The target, a DUF982 domain-containing protein from the Rhizobium/Agrobacterium group: MATGDWEKPVIIALPGFAHREVAGPFEALALLNEGWPTMAGAPFIKAKVACRAALEDRITPEQARRDFERAAREASRFQR

The starting antibody Fv: VH: EVQLQQSGAELVRAGSSVKMSCKASGYTFTKYYMNWVKQRPGQGLEWIGYIYPSNGDTKYNEKFKGKTTLTVDKSSSTAYMQLRSLTSEDSAVYFCARTNSSRRAGIIAYWGQGTTLTVSS VL: DISMTQGTSSLSARLGDRVTISCRASQDVGKNVNWYQQKPDGTVSLLIYYSFIELSGVPSRFSGSGSGTDYSLTISTLEQEDIATYFCQQDNSDPYTFGGGTKLEIK

Computed backbone of the complex, before any changes:
């Protein structure tokens, strides 16, 4: 199990891409920072803040995982 | 507030050993890796290794294996570094430094003030 | 061992200038690059980790970027307290290694 990573990765499907497994907050922040489909919603902003907080032990990795999942669900709606 | 207070400057003879200390406060000592870093005058920074205080596990830069021993005293929240068989190449400032999180050893966030070691012949 | 090269050892700039400090790794380090500031009194602080993430409390004028082998630290508007030596460091693999440092002076 990678240090700081989630026990269960988040599976996302972004517009125009195959399934992506996101293992933890570092990888999540990289995706949120570069080319995320929706940058205006509260879930996007909250996910970025939560992942940074988890990397500095201010919240748990699993709290950040939940916030990232919410951002991923928002992003997946644009595939329809 | 995270604070790392290192022991005072040392002047020692070549061939001897020295043990310097790093007293931690403001956080749960056993939860975070403690790194040690060497800085020679006019040189860059060299990573020596880390110790995980909860269980005493260490990782050393191969360059410093045999030269250094990292230990902790959990009851006093103090980390120690011992250097043996000292030469002039060991004259440097030595830092202890704590990571930014409990889960990753190489992101070195909070630094002590450094201990200056001078090795005389 | 992964070597980290800072091509400029010394840099002079004026107050208010945008300053960029470069760092090259000898192989791909996967954004696992951290940036440190050492003040003239010897005090060392982490500024940026994972190439672009600011440590909480670091002024917003500091930013980092890069991927693969090429990384940089940018100070958007140089201030007097930014007089320091800046080091990059990789933590992709042990031994963790530092660049040689870039000393920043105000002219």

Binder residues are marked HC (heavy chain) or LC (light chain) and numbered sequentially along each chain; unmarked residues belong to the target. All structures and binding changes here were computed, and none was measured.

At the start, CDR-L2 and neighbouring LC Y49 lay against a helical surface comprising F26, L29, A30, N33, R52, L55 and E56. CDR-H3 also reached F26, along with P61 and the loop residues T3, G4 and D57. The starting Fv served as the first working design.

## Variant 1: HC Y32S + LC Y49E

HC Y32 grazed D57, while LC Y49 packed against F26 and L55 and hydrogen-bonded to E56. The variant underperformed in silico and had no reliable pose. Glutamate may have been a poor substitute for a ring lying between hydrophobic residues and an acid.

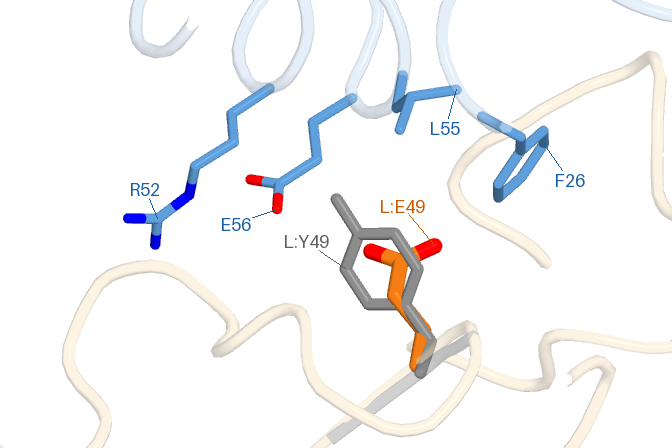
LC Y49E overlaid on the earlier pose near F26, L55 and E56, with the old side chain gray, the new one orange and target residues blue. The close-ups each come from a single predicted structure, whose polar contacts are dashed; the description keeps to bonds found in a majority of the models.

## Variant 2: LC F52M + LC I53W

LC F52 rested on L29, A30 and N33, and LC I53 on F26, L29 and R52. Replacing both was predicted to weaken binding. No dependable pose emerged, but tryptophan may have been too bulky, or methionine too flexible, for this helical surface.

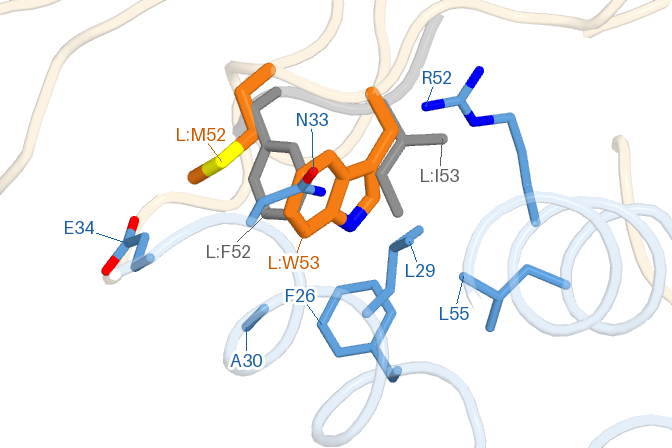
LC F52M + LC I53W beside F26, L29, A30, N33 and R52.

## Variant 3: HC Y32D + LC Y49H

These replacements revisited the tyrosines near D57 and against F26, L55 and E56. The pair underperformed in silico, with an uncertain pose. Aspartate could have repelled D57, and histidine offered a smaller hydrophobic face than tyrosine.

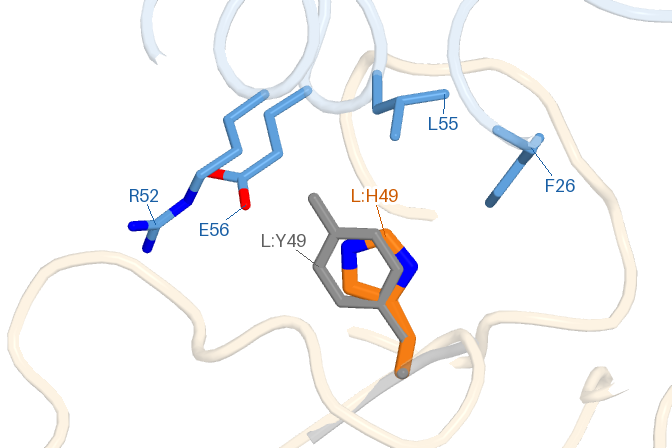
LC Y49H overlaid on the earlier pose near F26, L55 and E56.

## Variant 4: LC Y50A + LC E54Q + LC L55I

LC Y50 packed against F26, LC E54 brushed R52 and E56, and LC L55 leaned on E56. Weaker binding was predicted, and the complex could not be placed with confidence. Removing the ring beside F26 was a plausible cost, though it was not tested separately.

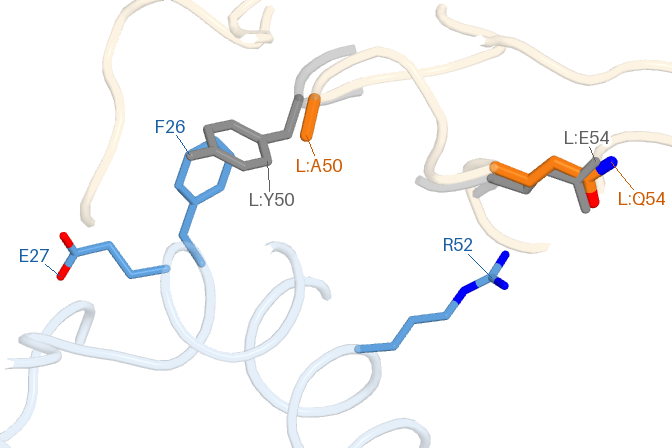
LC Y50A + LC E54Q near F26, E27 and R52.

## Variant 5: HC S101D + LC F52Y

HC S101 made glancing contact with L55 and D57, while LC F52 covered L29, A30 and N33. This combination underperformed in silico and gave no trustworthy pose. Another acid near D57 may have been unfavorable, as may the added hydroxyl near L29.

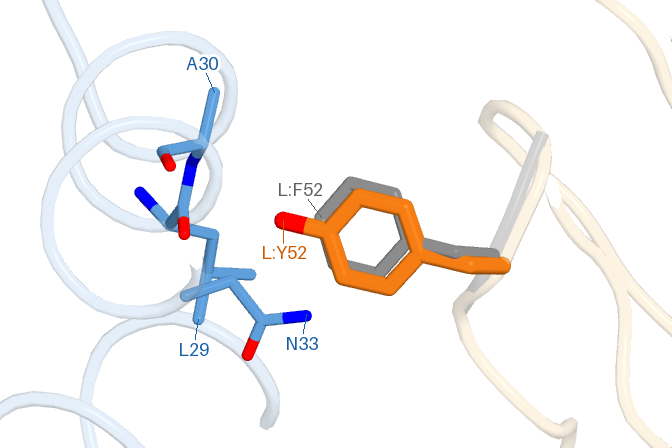
LC F52Y overlaid on the earlier pose beside L29, A30 and N33.

## Variant 6: HC S101A + HC S102N

HC S101 lay at the edge of L55 and D57, and HC S102 hydrogen-bonded to D57 through both backbone and side chain. The replacements were predicted to weaken binding. With the pose unresolved, disturbed bonding to D57 was only a possible explanation.

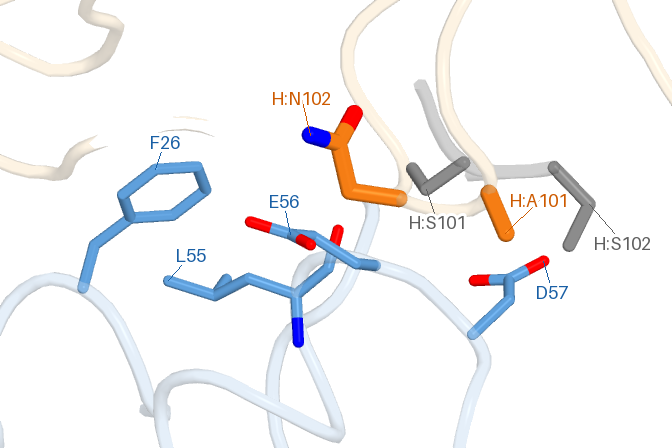
HC S101A + HC S102N overlaid on the earlier pose near F26, L55 and D57.

## Variant 7: HC Y32R + HC R103P

HC Y32 only skimmed D57, whereas HC R103 lay against T3, G4 and P61. The variant outperformed the starting Fv in silico and became the working design.

The pose shifted. HC R32 packed against T3 and formed a salt bridge with D57, which HC R98 now also paired with. HC P103 rested on A2 and D5. New hydrogen bonds joined HC Y52 to T3 and the HC S101 backbone to that of L55, while those from HC S102 to D57 and LC Y49 to E56 disappeared. Charge pairing probably helped, and proline may have stiffened the loop, but their contributions could not be separated.

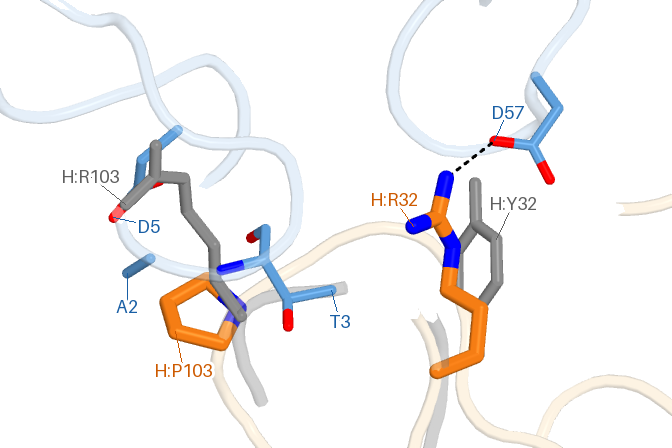
HC Y32R + HC R103P near A2, T3, D5 and D57, with the old binder overlaid on the new pose.

## Variant 8: HC S102T + HC R104D + LC Y49F

All three original residues touched F26, and LC Y49 also met L55. Binding was predicted to weaken sharply, with no reliable pose. Reversing the charge of HC R104 may have mattered, given the acidic residues around this site.

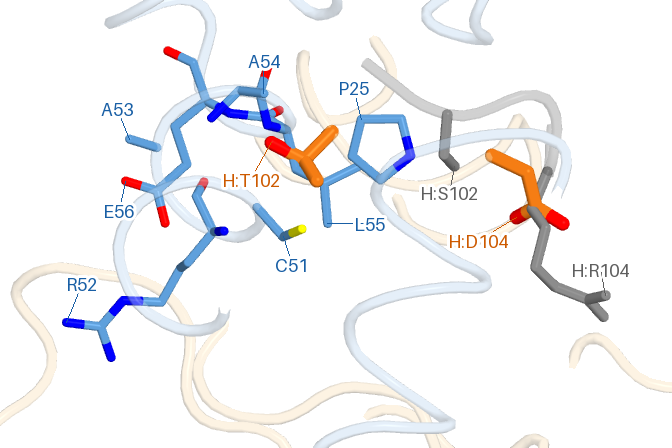
HC S102T + HC R104D overlaid on the earlier pose near P25, L55 and E56.

## Variant 9: HC A105S + LC S56Q

HC A105 had no persistent target contact, and LC S56 hydrogen-bonded to E56 and R58. In silico, the variant underperformed the working design. HC S105 found no partner. LC Q56 kept the backbone bond to E56 and both bonded to and packed against R58, but the side-chain bond to E56 vanished, as did contact between LC F52 and E34. These losses may have outweighed the new packing.

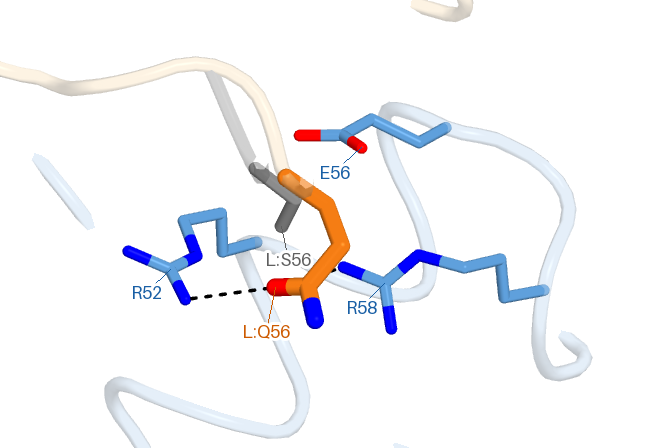
LC S56Q beside R52, E56 and R58.

## Variant 10: HC N100G + LC S56Q

HC N100 lightly touched L55, while LC S56 bonded to E56 and R58. This pair underperformed by a wide margin in silico, leaving the pose undetermined. Glycine may have loosened CDR-H3, since even a residue with little target contact can support a loop's shape.

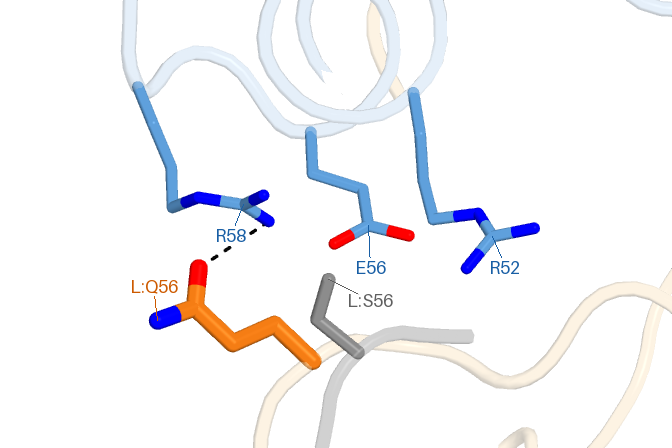
LC S56Q shown with R52, E56 and R58.

## Variant 11: HC S101V + HC A109L

HC S101 packed against L55 and hydrogen-bonded to its backbone and to D57. HC A109 had no lasting contact. Together the replacements were predicted to strengthen binding, and both were carried forward.

HC V101 retained the backbone-to-backbone bond with L55 and packed against L55 and D57, while HC L109 reached E56. HC Y110 gained a bond to the E56 backbone, and HC Y52 lost its bond to T3. Fuller packing apparently repaid the loss of the serine hydroxyl; even acidic residues have carbon atoms for a nonpolar side chain to cover.

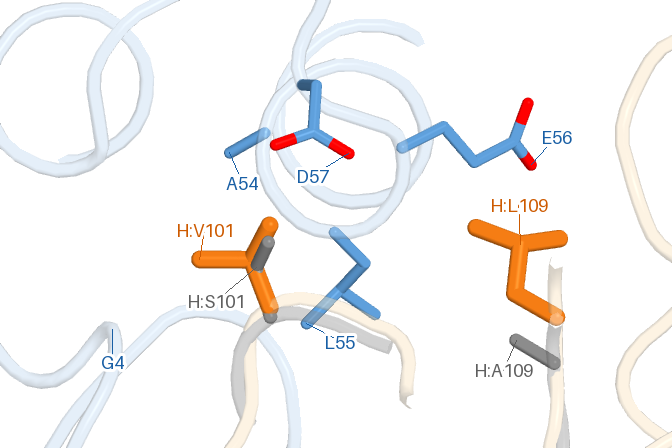
HC S101V + HC A109L beside L55, E56 and D57.

## Variant 12: LC L55R + LC S56Q

LC L55 packed against E56, and LC S56 touched R52 and bonded to E56 and R58. The prediction was for weaker binding. LC R55 made only marginal contact with E56, without a salt bridge. LC Q56 bonded to R52, kept its backbone bond to E56 and rested on R58. LC Y49 regained its E56 bond but left F26, and HC Y110 lost its E56 bond. Reduced packing was a likely cost: a nearby opposite charge did not guarantee pairing.

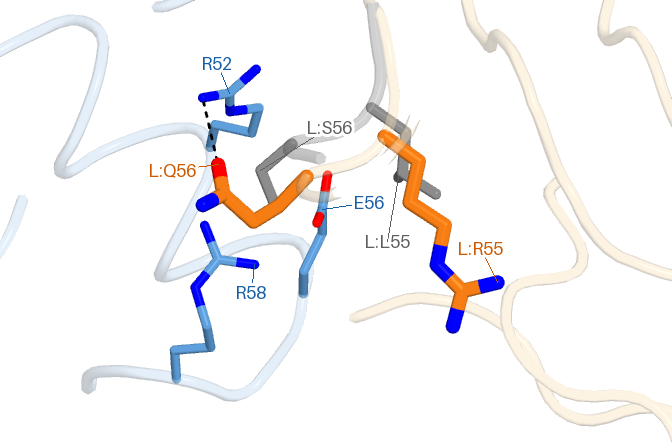
LC L55R + LC S56Q near R52, E56 and R58.

## Variant 13: HC Y52N + HC S54G + HC N100G

HC Y52 brushed T3, HC S54 had no stable contact, and HC N100 grazed L55. The variant underperformed severely in silico and lacked a credible pose. Such light contacts did not explain the drop. Both variants containing HC N100G fell steeply, suggesting a role in loop shape, although neither isolated it.

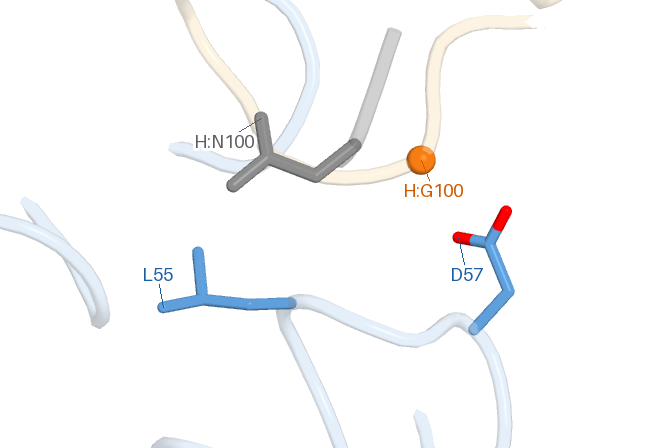
HC N100G near L55 and D57.

## Variant 14: HC S102V + LC S56Q + LC D91T

HC S102 lay against F26, LC S56 contacted R52, E56 and R58, and LC D91 had no regular target partner. The trio outperformed the working design in silico and took its place.

The pose shifted again, with HC V102 packing against G4 and L55. HC V101 gave up its earlier contacts for packing on P61 and a backbone bond to D57, while HC N100 bonded to the L55 backbone. LC Q56 kept its backbone bond to E56 and lay along R58; LC T91 remained out of contact. Valine's nonpolar fit plausibly helped, but no replacement could be credited alone. LC S56Q had also appeared in variants that underperformed.

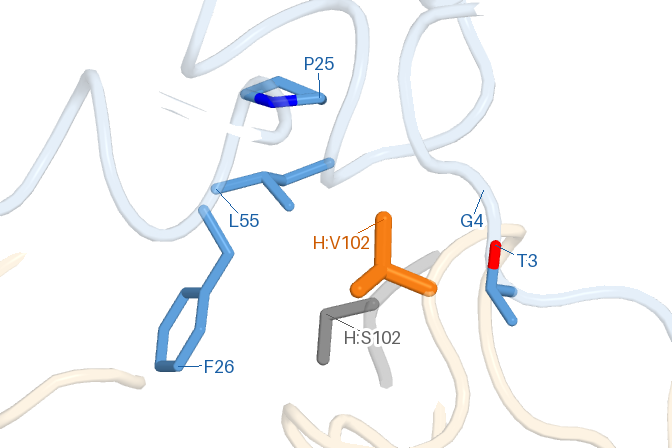
HC S102V among T3, G4, P25, F26 and L55.

## Variant 15: HC Y33M + LC Y50F

HC Y33 packed against A2 and hydrogen-bonded to its backbone, and LC Y50 covered F26 and A30. The change was predicted to weaken binding greatly. LC F50 preserved the packing, but HC M33 held no contact, and HC R104 lost its bond to the T3 backbone. A looser hold on the target's N-terminus seemed the likelier cause.

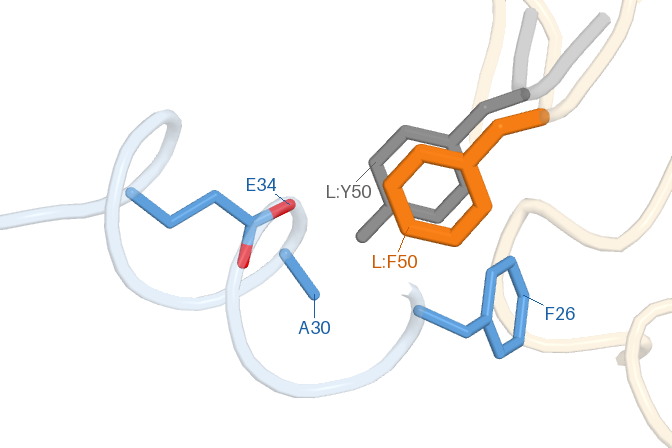
LC Y50F beside F26, A30 and E34.

## Variant 16: HC V101K + LC Y50I

HC V101 touched P61 and bonded through its backbone to D57, while LC Y50 spanned F26 and A30. In silico, this variant underperformed heavily. HC K101 kept the same contacts without forming a salt bridge, and LC I50 reached only F26. HC V102 moved from G4 to P25 and HC I107 met L55, but HC R104 lost its T3 bond and LC F52 left N33. Losing the broad aromatic ring, or accommodating lysine, may have unsettled both edges of the interface.

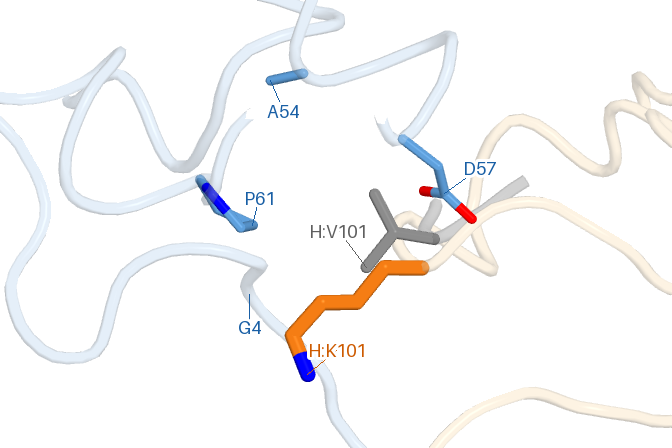
HC V101K near G4, A54, D57 and P61.

## The final design

Variant 14 was the best overall, with a confidently modelled interface and much stronger predicted binding than the start. It carried HC Y32R + HC S101V + HC S102V + HC R103P + HC A109L + LC S56Q + LC D91T.

Its sequences: VH: EVQLQQSGAELVRAGSSVKMSCKASGYTFTKRYMNWVKQRPGQGLEWIGYIYPSNGDTKYNEKFKGKTTLTVDKSSSTAYMQLRSLTSEDSAVYFCARTNVVPRAGIILYWGQGTTLTVSS VL: DISMTQGTSSLSARLGDRVTISCRASQDVGKNVNWYQQKPDGTVSLLIYYSFIELQGVPSRFSGSGSGTDYSLTISTLEQEDIATYFCQQTNSDPYTFGGGTKLEIK

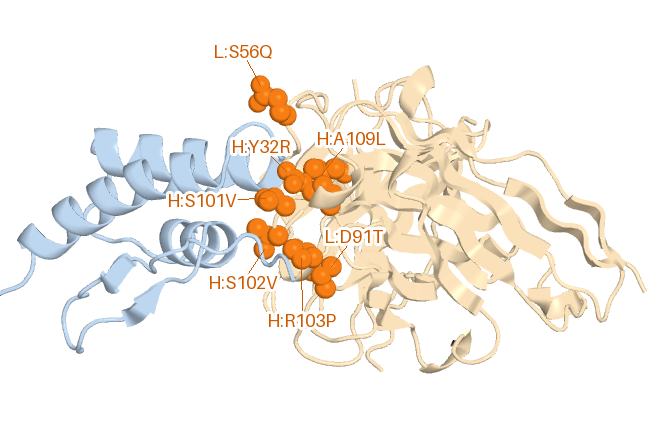
The whole final complex, with the target pale blue, the binder pale orange and side chains that differ from the start as orange spheres.

## What the target wants

The predictions favored arginines at the target's acidic loops: HC R32 and HC R98 paired with D57, and HC R104 with D5 and helical E27. In CDR-H3, they favored nonpolar side chains, with HC V101 on P61, HC V102 on G4 and L55, HC P103 on T3, and HC L109 on E56 and D57. HC Y33 and HC N100 supplied hydrogen bonds to the backbones of A2 and L55.

On the helical surface, the original aromatic and aliphatic residues were preferred: LC Y49 and LC L55 at E56, LC Y50 at F26 and A30, LC F52 at N33, and LC I53 at L29 and R52.

Because replacements always came in combination, the warnings apply to patterns. The predictions disfavored new acids near D57 or E56, glycine in place of HC N100, removal of the rings at HC Y33 or LC Y50, and positive charges that displaced nonpolar residues without gaining a salt bridge.